# Reading an antibody interface on a helix-turn-helix protein

The surface this antibody covers lies on a Cro/C1-type helix-turn-helix domain protein. It spans helices and their connecting loops, offering a mixture of charged side chains, nonpolar patches and exposed backbone. The binder is an Fv, made of a heavy variable domain (VH) and a light one (VL).

Target: MTTTYKKARLRAKLKLADASEIIGIDEKDLGRIEKGIVKPSLFILKRMAYKYRVTTDYLLGVQL

Starting Fv: VH: QVQLQQSGPRLVRPSQTLSLTCAISGDSSSSRARIRSWIRQSPSRGLEWLGRTYIRVSGLDDYAVSVKSRITVNPDTSRNQFTLQLNSVTPEDTALYYCARVVVYSLQPSFIFDYWGQGTLVTVSS VL: QSALTQPASVSGSPGQSITISCTGTSSDFGDDDVVSWYQQHPDKAPKVLLYEDSKRASGVSSRFSGSKSGNTASLTISGLQAEDQADYHCSSVEFPITTVFGGGTKLTVL

Predicted complex (target, then binder):
Amino acid sequence: MTTTYKKARLRAKLKLADASEIIGIDEKDLGRIEKGIVKPSLFILKRMAYKYRVTTDYLLGVQL
Amino acid sequence: QVQLQQSGPRLVRPSQTLSLTCAISGDSSSSRARIRSWIRQSPSRGLEWLGRTYIRVSGLDDYAVSVKSRITVNPDTSRNQFTLQLNSVTPEDTALYYCARVVVYSLQPSFIFDYWGQGTLVTVSS
Amino acid sequence: QSALTQPASVSGSPGQSITISCTGTSSDFGDDDVVSWYQQHPDKAPKVLLYEDSKRASGVSSRFSGSKSGNTASLTISGLQAEDQADYHCSSVEFPITTVFGGGTKLTVL
Repeated sequence: MTTTYKKARLRAKLKLADASEIIGIDEKDLGRIEKGIVKPSLFILKRMAYKYRVTTDYLLGVQL
Repeated sequence: QVQLQQSGPRLVRPSQTLSLTCAISGDSSSSRARIRSWIRQSPSRGLEWLGRTYIRVSGLDDYAVSVKSRITVNPDTSRNQFTLQLNSVTPEDTALYYCARVVVYSLQPSFIFDYWGQGTLVTVSS
Repeated sequence: QSALTQPASVSGSPGQSITISCTGTSSDFGDDDVVSWYQQHPDKAPKVLLYEDSKRASGVSSRFSGSKSGNTASLTISGLQAEDQADYHCSSVEFPITTVFGGGTKLTVL
């Protein structure tokens, strides 16, 4: 299953290696976040939202 | 050994564009080292990060708020170089300018300057 | 006002241990932030010492150690030597994209 983190990256049209650089974390760790193995810190979550131009609610899967 | 060699003019008049070049040699192709940055240092402000470019991604460069309207960092991967352009300089831009290679290591955001150029003292005056 | 505060100077005698602090001034600086440390000798470019609060860069002596608790990171130099006399800078990333440096600490070896 594709997580919302991976969906957000793909929507931004970024390869995993390129996304990890602009977020400022290791590529392997971004991959683990996208697979649901590791939860992002709040700081990483906010940078993903900033760099992917989506809301944190979208990344967290919060639908109202 | 990875070496960063800087070049460019050392005296720039007010209102002109400061332009510096950084050439990288001895760098093995490592995917973690694809970020390039400029930093400057002055007695009054200490070390001041200016910006970073992601050499594989266009349009997503990061710049310090203080210079964002005047700065561009341009990679030239074919020549293993990257440039700083700072427009409309004033005497406040007088500083020692460094280029640096940037690596990322952890699950938490970090931009580590693992290799630095030799520094170029740029004076902005009439 | 720097986002990272360091003492302006510290001093120690050869063989002693000294600690340089780096404290975040923003309320958002905390456990999720990591700090790196750079050594700068006079007329030289900075050189990375530590990253991720406590990890030593390649070739850096085990006399250099680091820690971070809450909003404060510390660089400790044990067995102080004359060549340790330099400026020391801490650095971190401030949301959303900004790299920040502390004001720097001048270490004098007496």

Binder residues carry a VH or VL label, and numbering runs sequentially along each chain, without a standard antibody scheme. All structures and effects on binding here are computed predictions, not measurements. Each mutant makes one swap in the reference, meaning the best design so far, and is compared with it. The starting Fv is the first reference.

## 1. VH position 34

Q: What happens when CDR-H1 gives up a charge, with R to F at position 34?

A: The predicted effect is neutral. VH R34 forms salt bridges with target D18 and E21 and a hydrogen bond to the backbone of target A17. Phenylalanine loses these but still rests against target E21. Meanwhile VH R56 picks up a salt bridge to target D18, which may offset the loss. The reference stays.

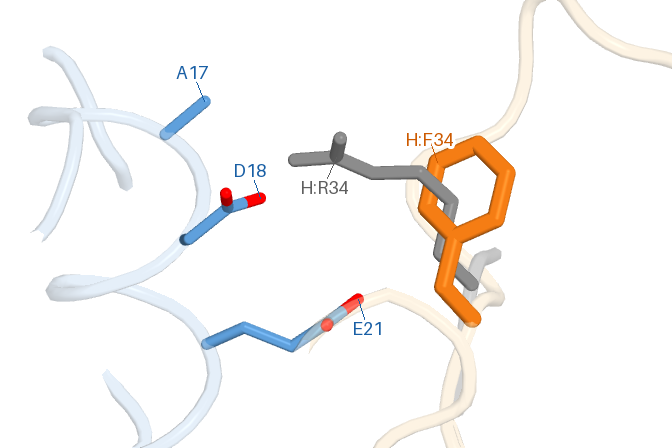
VH R to F at position 34, with the old side chain in gray, the new one in orange and target A17, D18 and E21 in blue. In every panel, a dashed line is a polar contact in that particular model; only those that persist from model to model count as bonds in the text.

## 2. VH position 57

Q: Does a longer side chain in CDR-H2, V to L at position 57, make a difference?

A: No real change is predicted. Both residues lie against target D18, whose charged side chain probably offers little to an extra carbon. Elsewhere, VH P109 meets target I25, and VH R56 pairs with target D18 while approaching the like charge of target K15. The swap is not kept.

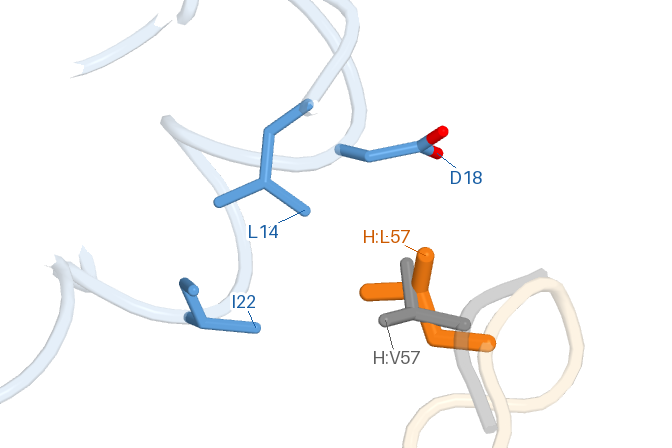
VH V to L at position 57, beside target L14, D18 and I22.

## 3. VH position 31

Q: How does the polar swap S to N at position 31 fare in CDR-H1?

A: It comes out neutral in the prediction. Serine and asparagine both only graze target E21. VH R34 loses its salt bridge and packing with that glutamate, while VH R56 gains a salt bridge to target D18, so one charge pair may stand in for another. Serine stays.

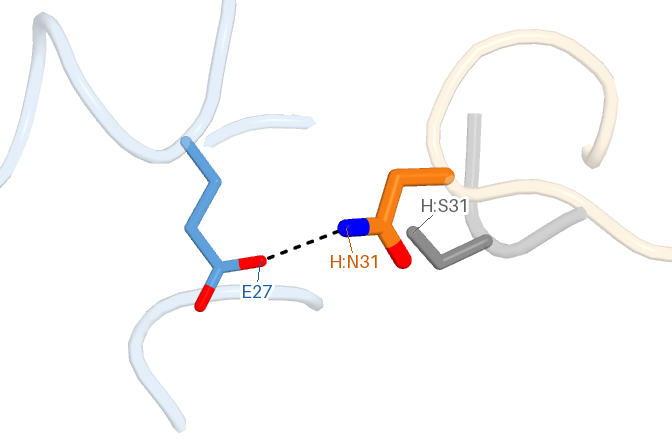
VH S to N at position 31, shown with target E27.

## 4. VH position 54

Q: What follows from Y to K at position 54, in CDR-H2?

A: The predicted effect is negative. The ring of VH Y54 lies against target E21 and I22, both on a helix. With lysine, the complex cannot be modelled with confidence, so there are no new contacts to read. A flexible, charged chain plausibly makes a poor substitute for a broad ring beside an isoleucine. The reference keeps tyrosine.

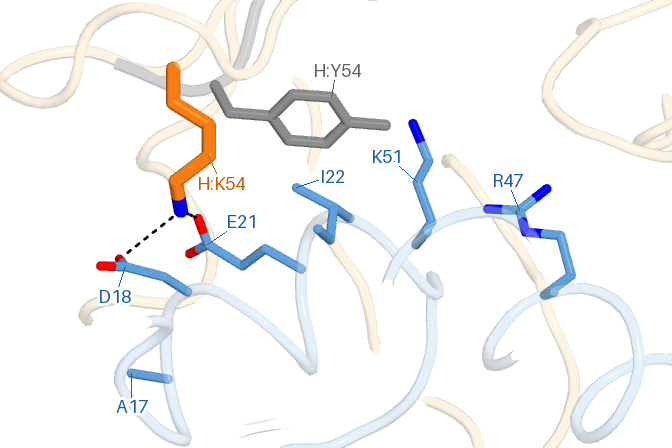
VH Y to K at position 54, with target residues including D18, E21, I22 and K51.

## 5. VH position 108

Q: Does it matter if CDR-H3 trades an amide for a nonpolar group, with Q to V at position 108?

A: Predicted binding is about the same. Either side chain merely brushes target G24 and I25, so valine probably has little chance to bury itself. The neighbouring VH P109 gains contact with target I25, without evident benefit. Glutamine remains.

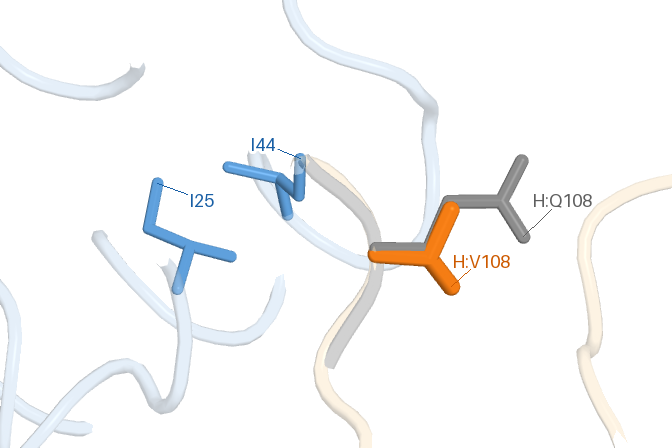
VH Q to V at position 108, near target I25 and I44.

## 6. VH position 57

Q: What about V to I at position 57, which adds a carbon but keeps valine's branching?

A: The predicted effect is neutral, and valine stays. Isoleucine sits against target D18 as valine does, and the framework residue VH D62 gains a salt bridge to target R47. With valine, leucine and isoleucine faring alike, this site seems indifferent to the exact aliphatic shape.

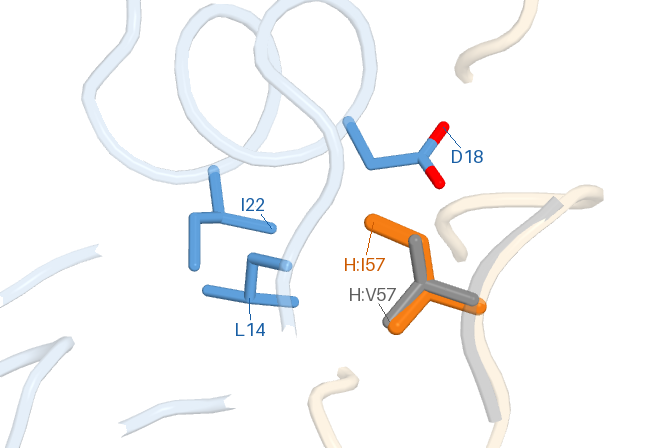
VH V to I at position 57, alongside target L14, D18 and I22.

## 7. VH position 60

Q: How does the interface respond to a ring in CDR-H2, from L to Y at position 60?

A: The predicted effect is positive. Leucine packs only against target I22. Tyrosine keeps that contact and extends to target L14 and K51, while its backbone forms a hydrogen bond to that lysine. The larger, flat side chain probably covers this partly nonpolar patch more fully. This mutant becomes the reference.

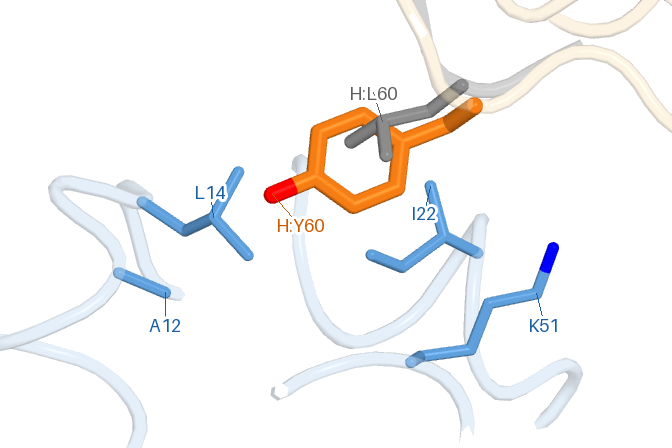
VH L to Y at position 60, among target A12, L14, I22 and K51.

## 8. VL position 32

Q: What does removing an acid from CDR-L1, with D to L at position 32, do?

A: It leaves predicted binding much as it is. Aspartate skims target S41, L42 and F43, whereas leucine finds no consistent partner. The adjacent VL D33 settles against target F43 instead. Placing a nonpolar residue near nonpolar target residues does not guarantee that they meet. Aspartate is retained.

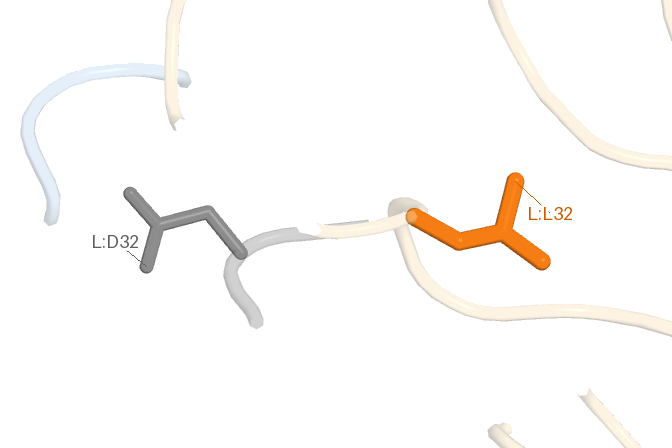
VL D to L at position 32, with the old binder overlaid on the new pose and no target residue near enough to draw.

## 9. VH position 111

Q: What comes of replacing a CDR-H3 ring with a small amide, F to N at position 111?

A: The predicted effect is neutral. VH F111 leans on target G24 and R47, and asparagine holds no lasting contact. The backbone hydrogen bond from VH S110 to target G24 also goes, as does the packing of VH Y60 against target K51. The contacts do not explain why these losses cost so little. The reference is unchanged.

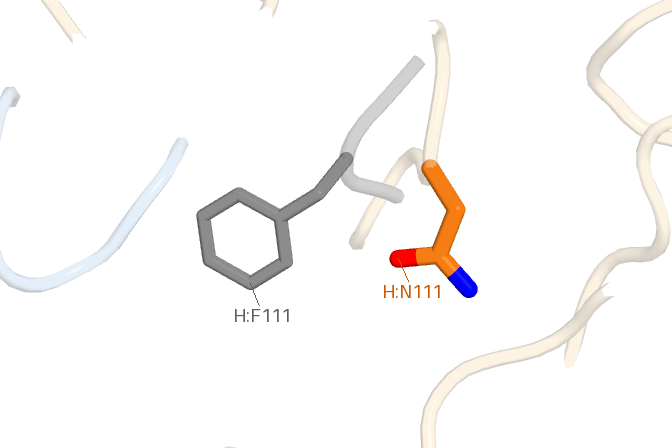
VH F to N at position 111, with the old binder superimposed on the new pose and no target residue within drawing range.

## 10. VH position 60

Q: How does a short acid compare with the ring, in Y to D at position 60?

A: Here the predicted effect is negative. Aspartate still touches target I22 and keeps the backbone hydrogen bond to target K51, but the packing against target L14 and K51 disappears. A new contact between VH V57 and target I22 does not make up the difference. Lost coverage and a charge beside nonpolar residues are likely causes. Tyrosine stays.

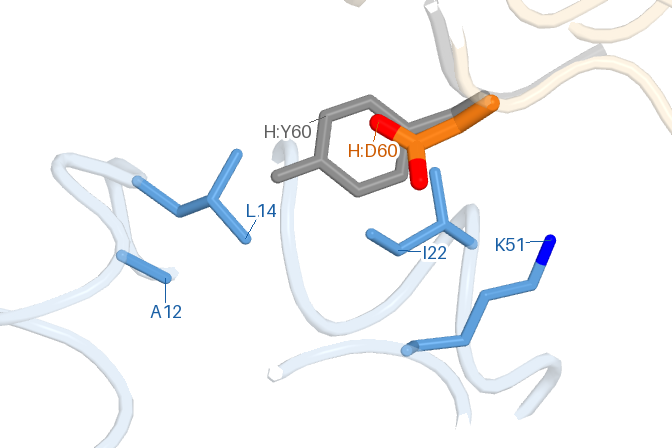
VH Y to D at position 60, facing target A12, L14, I22 and K51.

## 11. VH position 105

Q: What happens when a CDR-H3 side chain is removed altogether, with Y to G at position 105?

A: A positive effect is predicted. Tyrosine hardly reaches target D26, whereas glycine forms a backbone-to-backbone hydrogen bond with that loop residue. VH P109 also comes to rest against target I25. Glycine's small size and conformational freedom may let the two backbones line up more closely. The new reference carries VH G105 together with VH Y60.

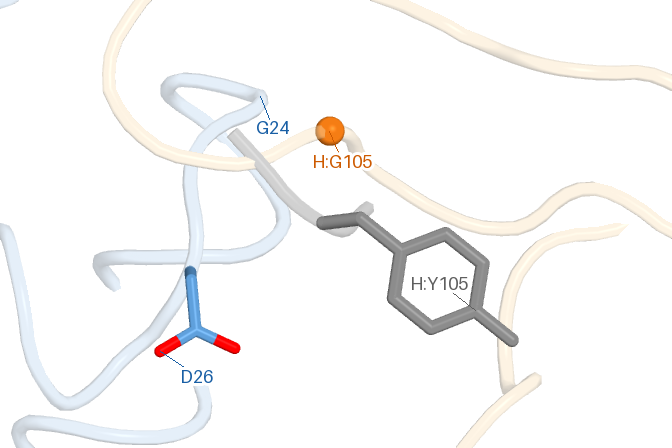
VH Y to G at position 105, next to target G24 and D26.

## 12. VH position 60

Q: Does dropping a hydroxyl group, through Y to F at position 60, change anything?

A: The predicted effect is neutral. Phenylalanine covers target L14 and I22 and keeps the backbone hydrogen bond to target K51, though VH R56 loses its salt bridge to target D18. Read alongside leucine and aspartate, this suggests that the ring matters and the hydroxyl is optional. The reference retains tyrosine.

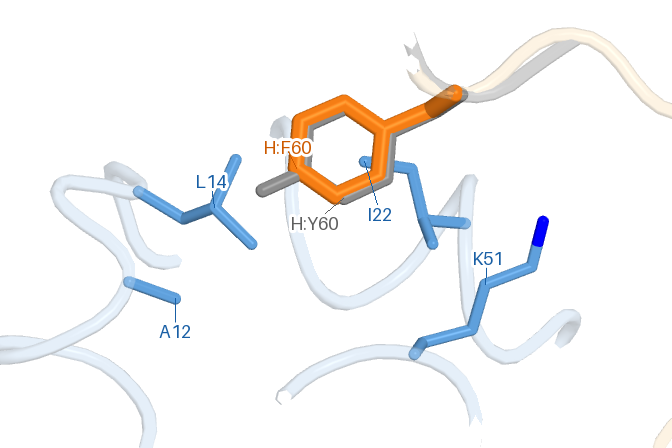
VH Y to F at position 60, with target A12, L14, I22 and K51.

## 13. VH position 56

Q: What is the result of R to H at position 56, in CDR-H2?

A: Little changes in predicted binding. VH R56 forms a salt bridge with target D18 but also sits near the positive target K15. Histidine only grazes the aspartate, giving up attraction and repulsion together, and these may cancel. VH R32 also gains a salt bridge to target D26. The swap is set aside.

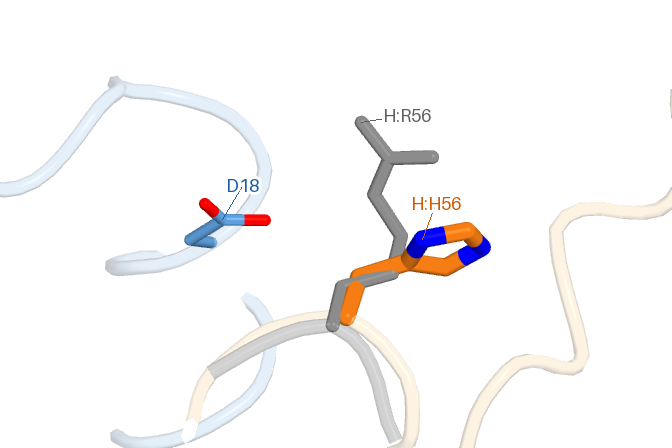
VH R to H at position 56, near target D18.

## 14. VH position 56

Q: And how does a larger ring behave there, with R to Y at position 56?

A: This too has a neutral predicted effect. Tyrosine loses the salt bridge and makes only glancing contact with target D18, and VH R32 again pairs with target D26. Two replacements now suggest that the charge of VH R56 brings little net benefit. Arginine remains in the reference.

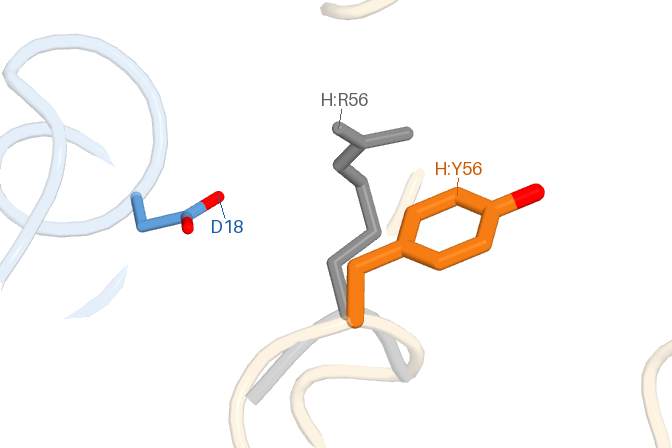
VH R to Y at position 56, beside target D18.

## 15. VL position 93

Q: What does one extra carbon do in CDR-L3, with V to L at position 93?

A: The predicted effect is strongly positive. Valine contacts target F43 alone, while leucine spans target F43 and R47, about one helical turn apart. VL F95 now also presses against target R47, and VH V57 against target I22. Leucine's longer reach probably fills space between the target's aromatic ring and the arginine's hydrocarbon stem. This mutant becomes the reference, keeping both earlier VH swaps.

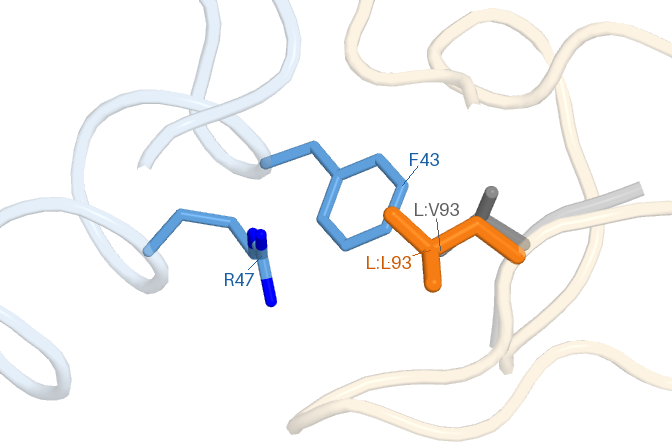
VL V to L at position 93, with target F43 and R47.

## 16. VH position 107

Q: How does L to Y at position 107 play out in CDR-H3?

A: The prediction is essentially unchanged. Leucine nestles against target D29 and V38, whereas tyrosine only brushes target I25, D29 and I44. The ring appears to find no snug fit, though the contacts leave unexplained why losing leucine's packing carries no clear penalty. Leucine stays.

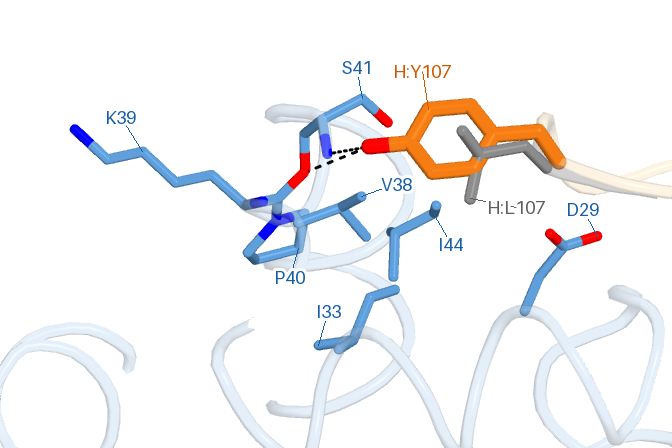
VH L to Y at position 107, with target residues including D29, I33, V38 and I44.

## What this target wants from a binder

The best design overall is mutant 15. It combines L to Y at position 60 and Y to G at position 105 in VH with V to L at position 93 in VL. Its interface is modelled with confidence, and the predicted effect relative to the start is strongly positive.

Final Fv: VH: QVQLQQSGPRLVRPSQTLSLTCAISGDSSSSRARIRSWIRQSPSRGLEWLGRTYIRVSGYDDYAVSVKSRITVNPDTSRNQFTLQLNSVTPEDTALYYCARVVVGSLQPSFIFDYWGQGTLVTVSS VL: QSALTQPASVSGSPGQSITISCTGTSSDFGDDDVVSWYQQHPDKAPKVLLYEDSKRASGVSSRFSGSKSGNTASLTISGLQAEDQADYHCSSLEFPITTVFGGGTKLTVL

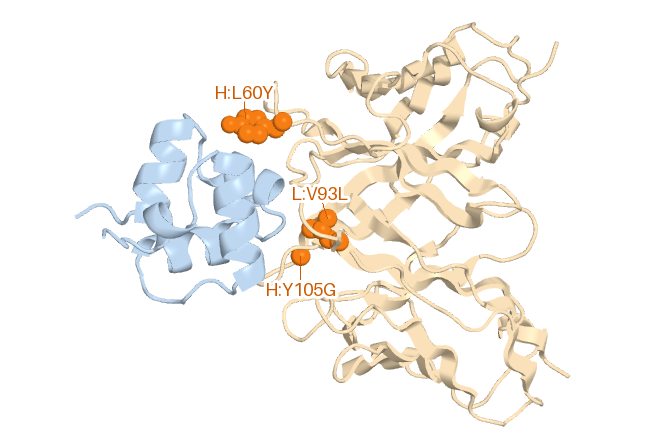
The whole final complex, with the target in pale blue, the binder in pale orange and the side chains that differ from the start as orange spheres.

The predictions favor close fit in three regions. On the helix bearing target F43, K46, R47 and Y50, they favor nonpolar packing from CDR-L3. Leucine at VL position 93 reaches both target F43 and R47 and gives the largest predicted gain. VL F95, P96 and I97 cover target Y50, although no swap tests them.

Around target L14, E21 and I22, the predictions favor aromatic rings in CDR-H2: tyrosine at VH position 54, and tyrosine or phenylalanine at VH position 60. Along the target loop from G24 to D26, they favor backbone pairing, with glycine at VH position 105 joining the hydrogen bonds of VH S106 and S110, while VH V104 and P109 pack against target I25.

The swaps to avoid put a charge in place of the CDR-H2 rings, as with lysine at VH position 54 or aspartate at VH position 60. Individual salt bridges from VH R34 and R56 appear replaceable, and added bulk at VH positions 57 and 107 brings no predicted gain. In this series, a larger side chain is favored where it keeps its existing contacts and reaches additional target surface.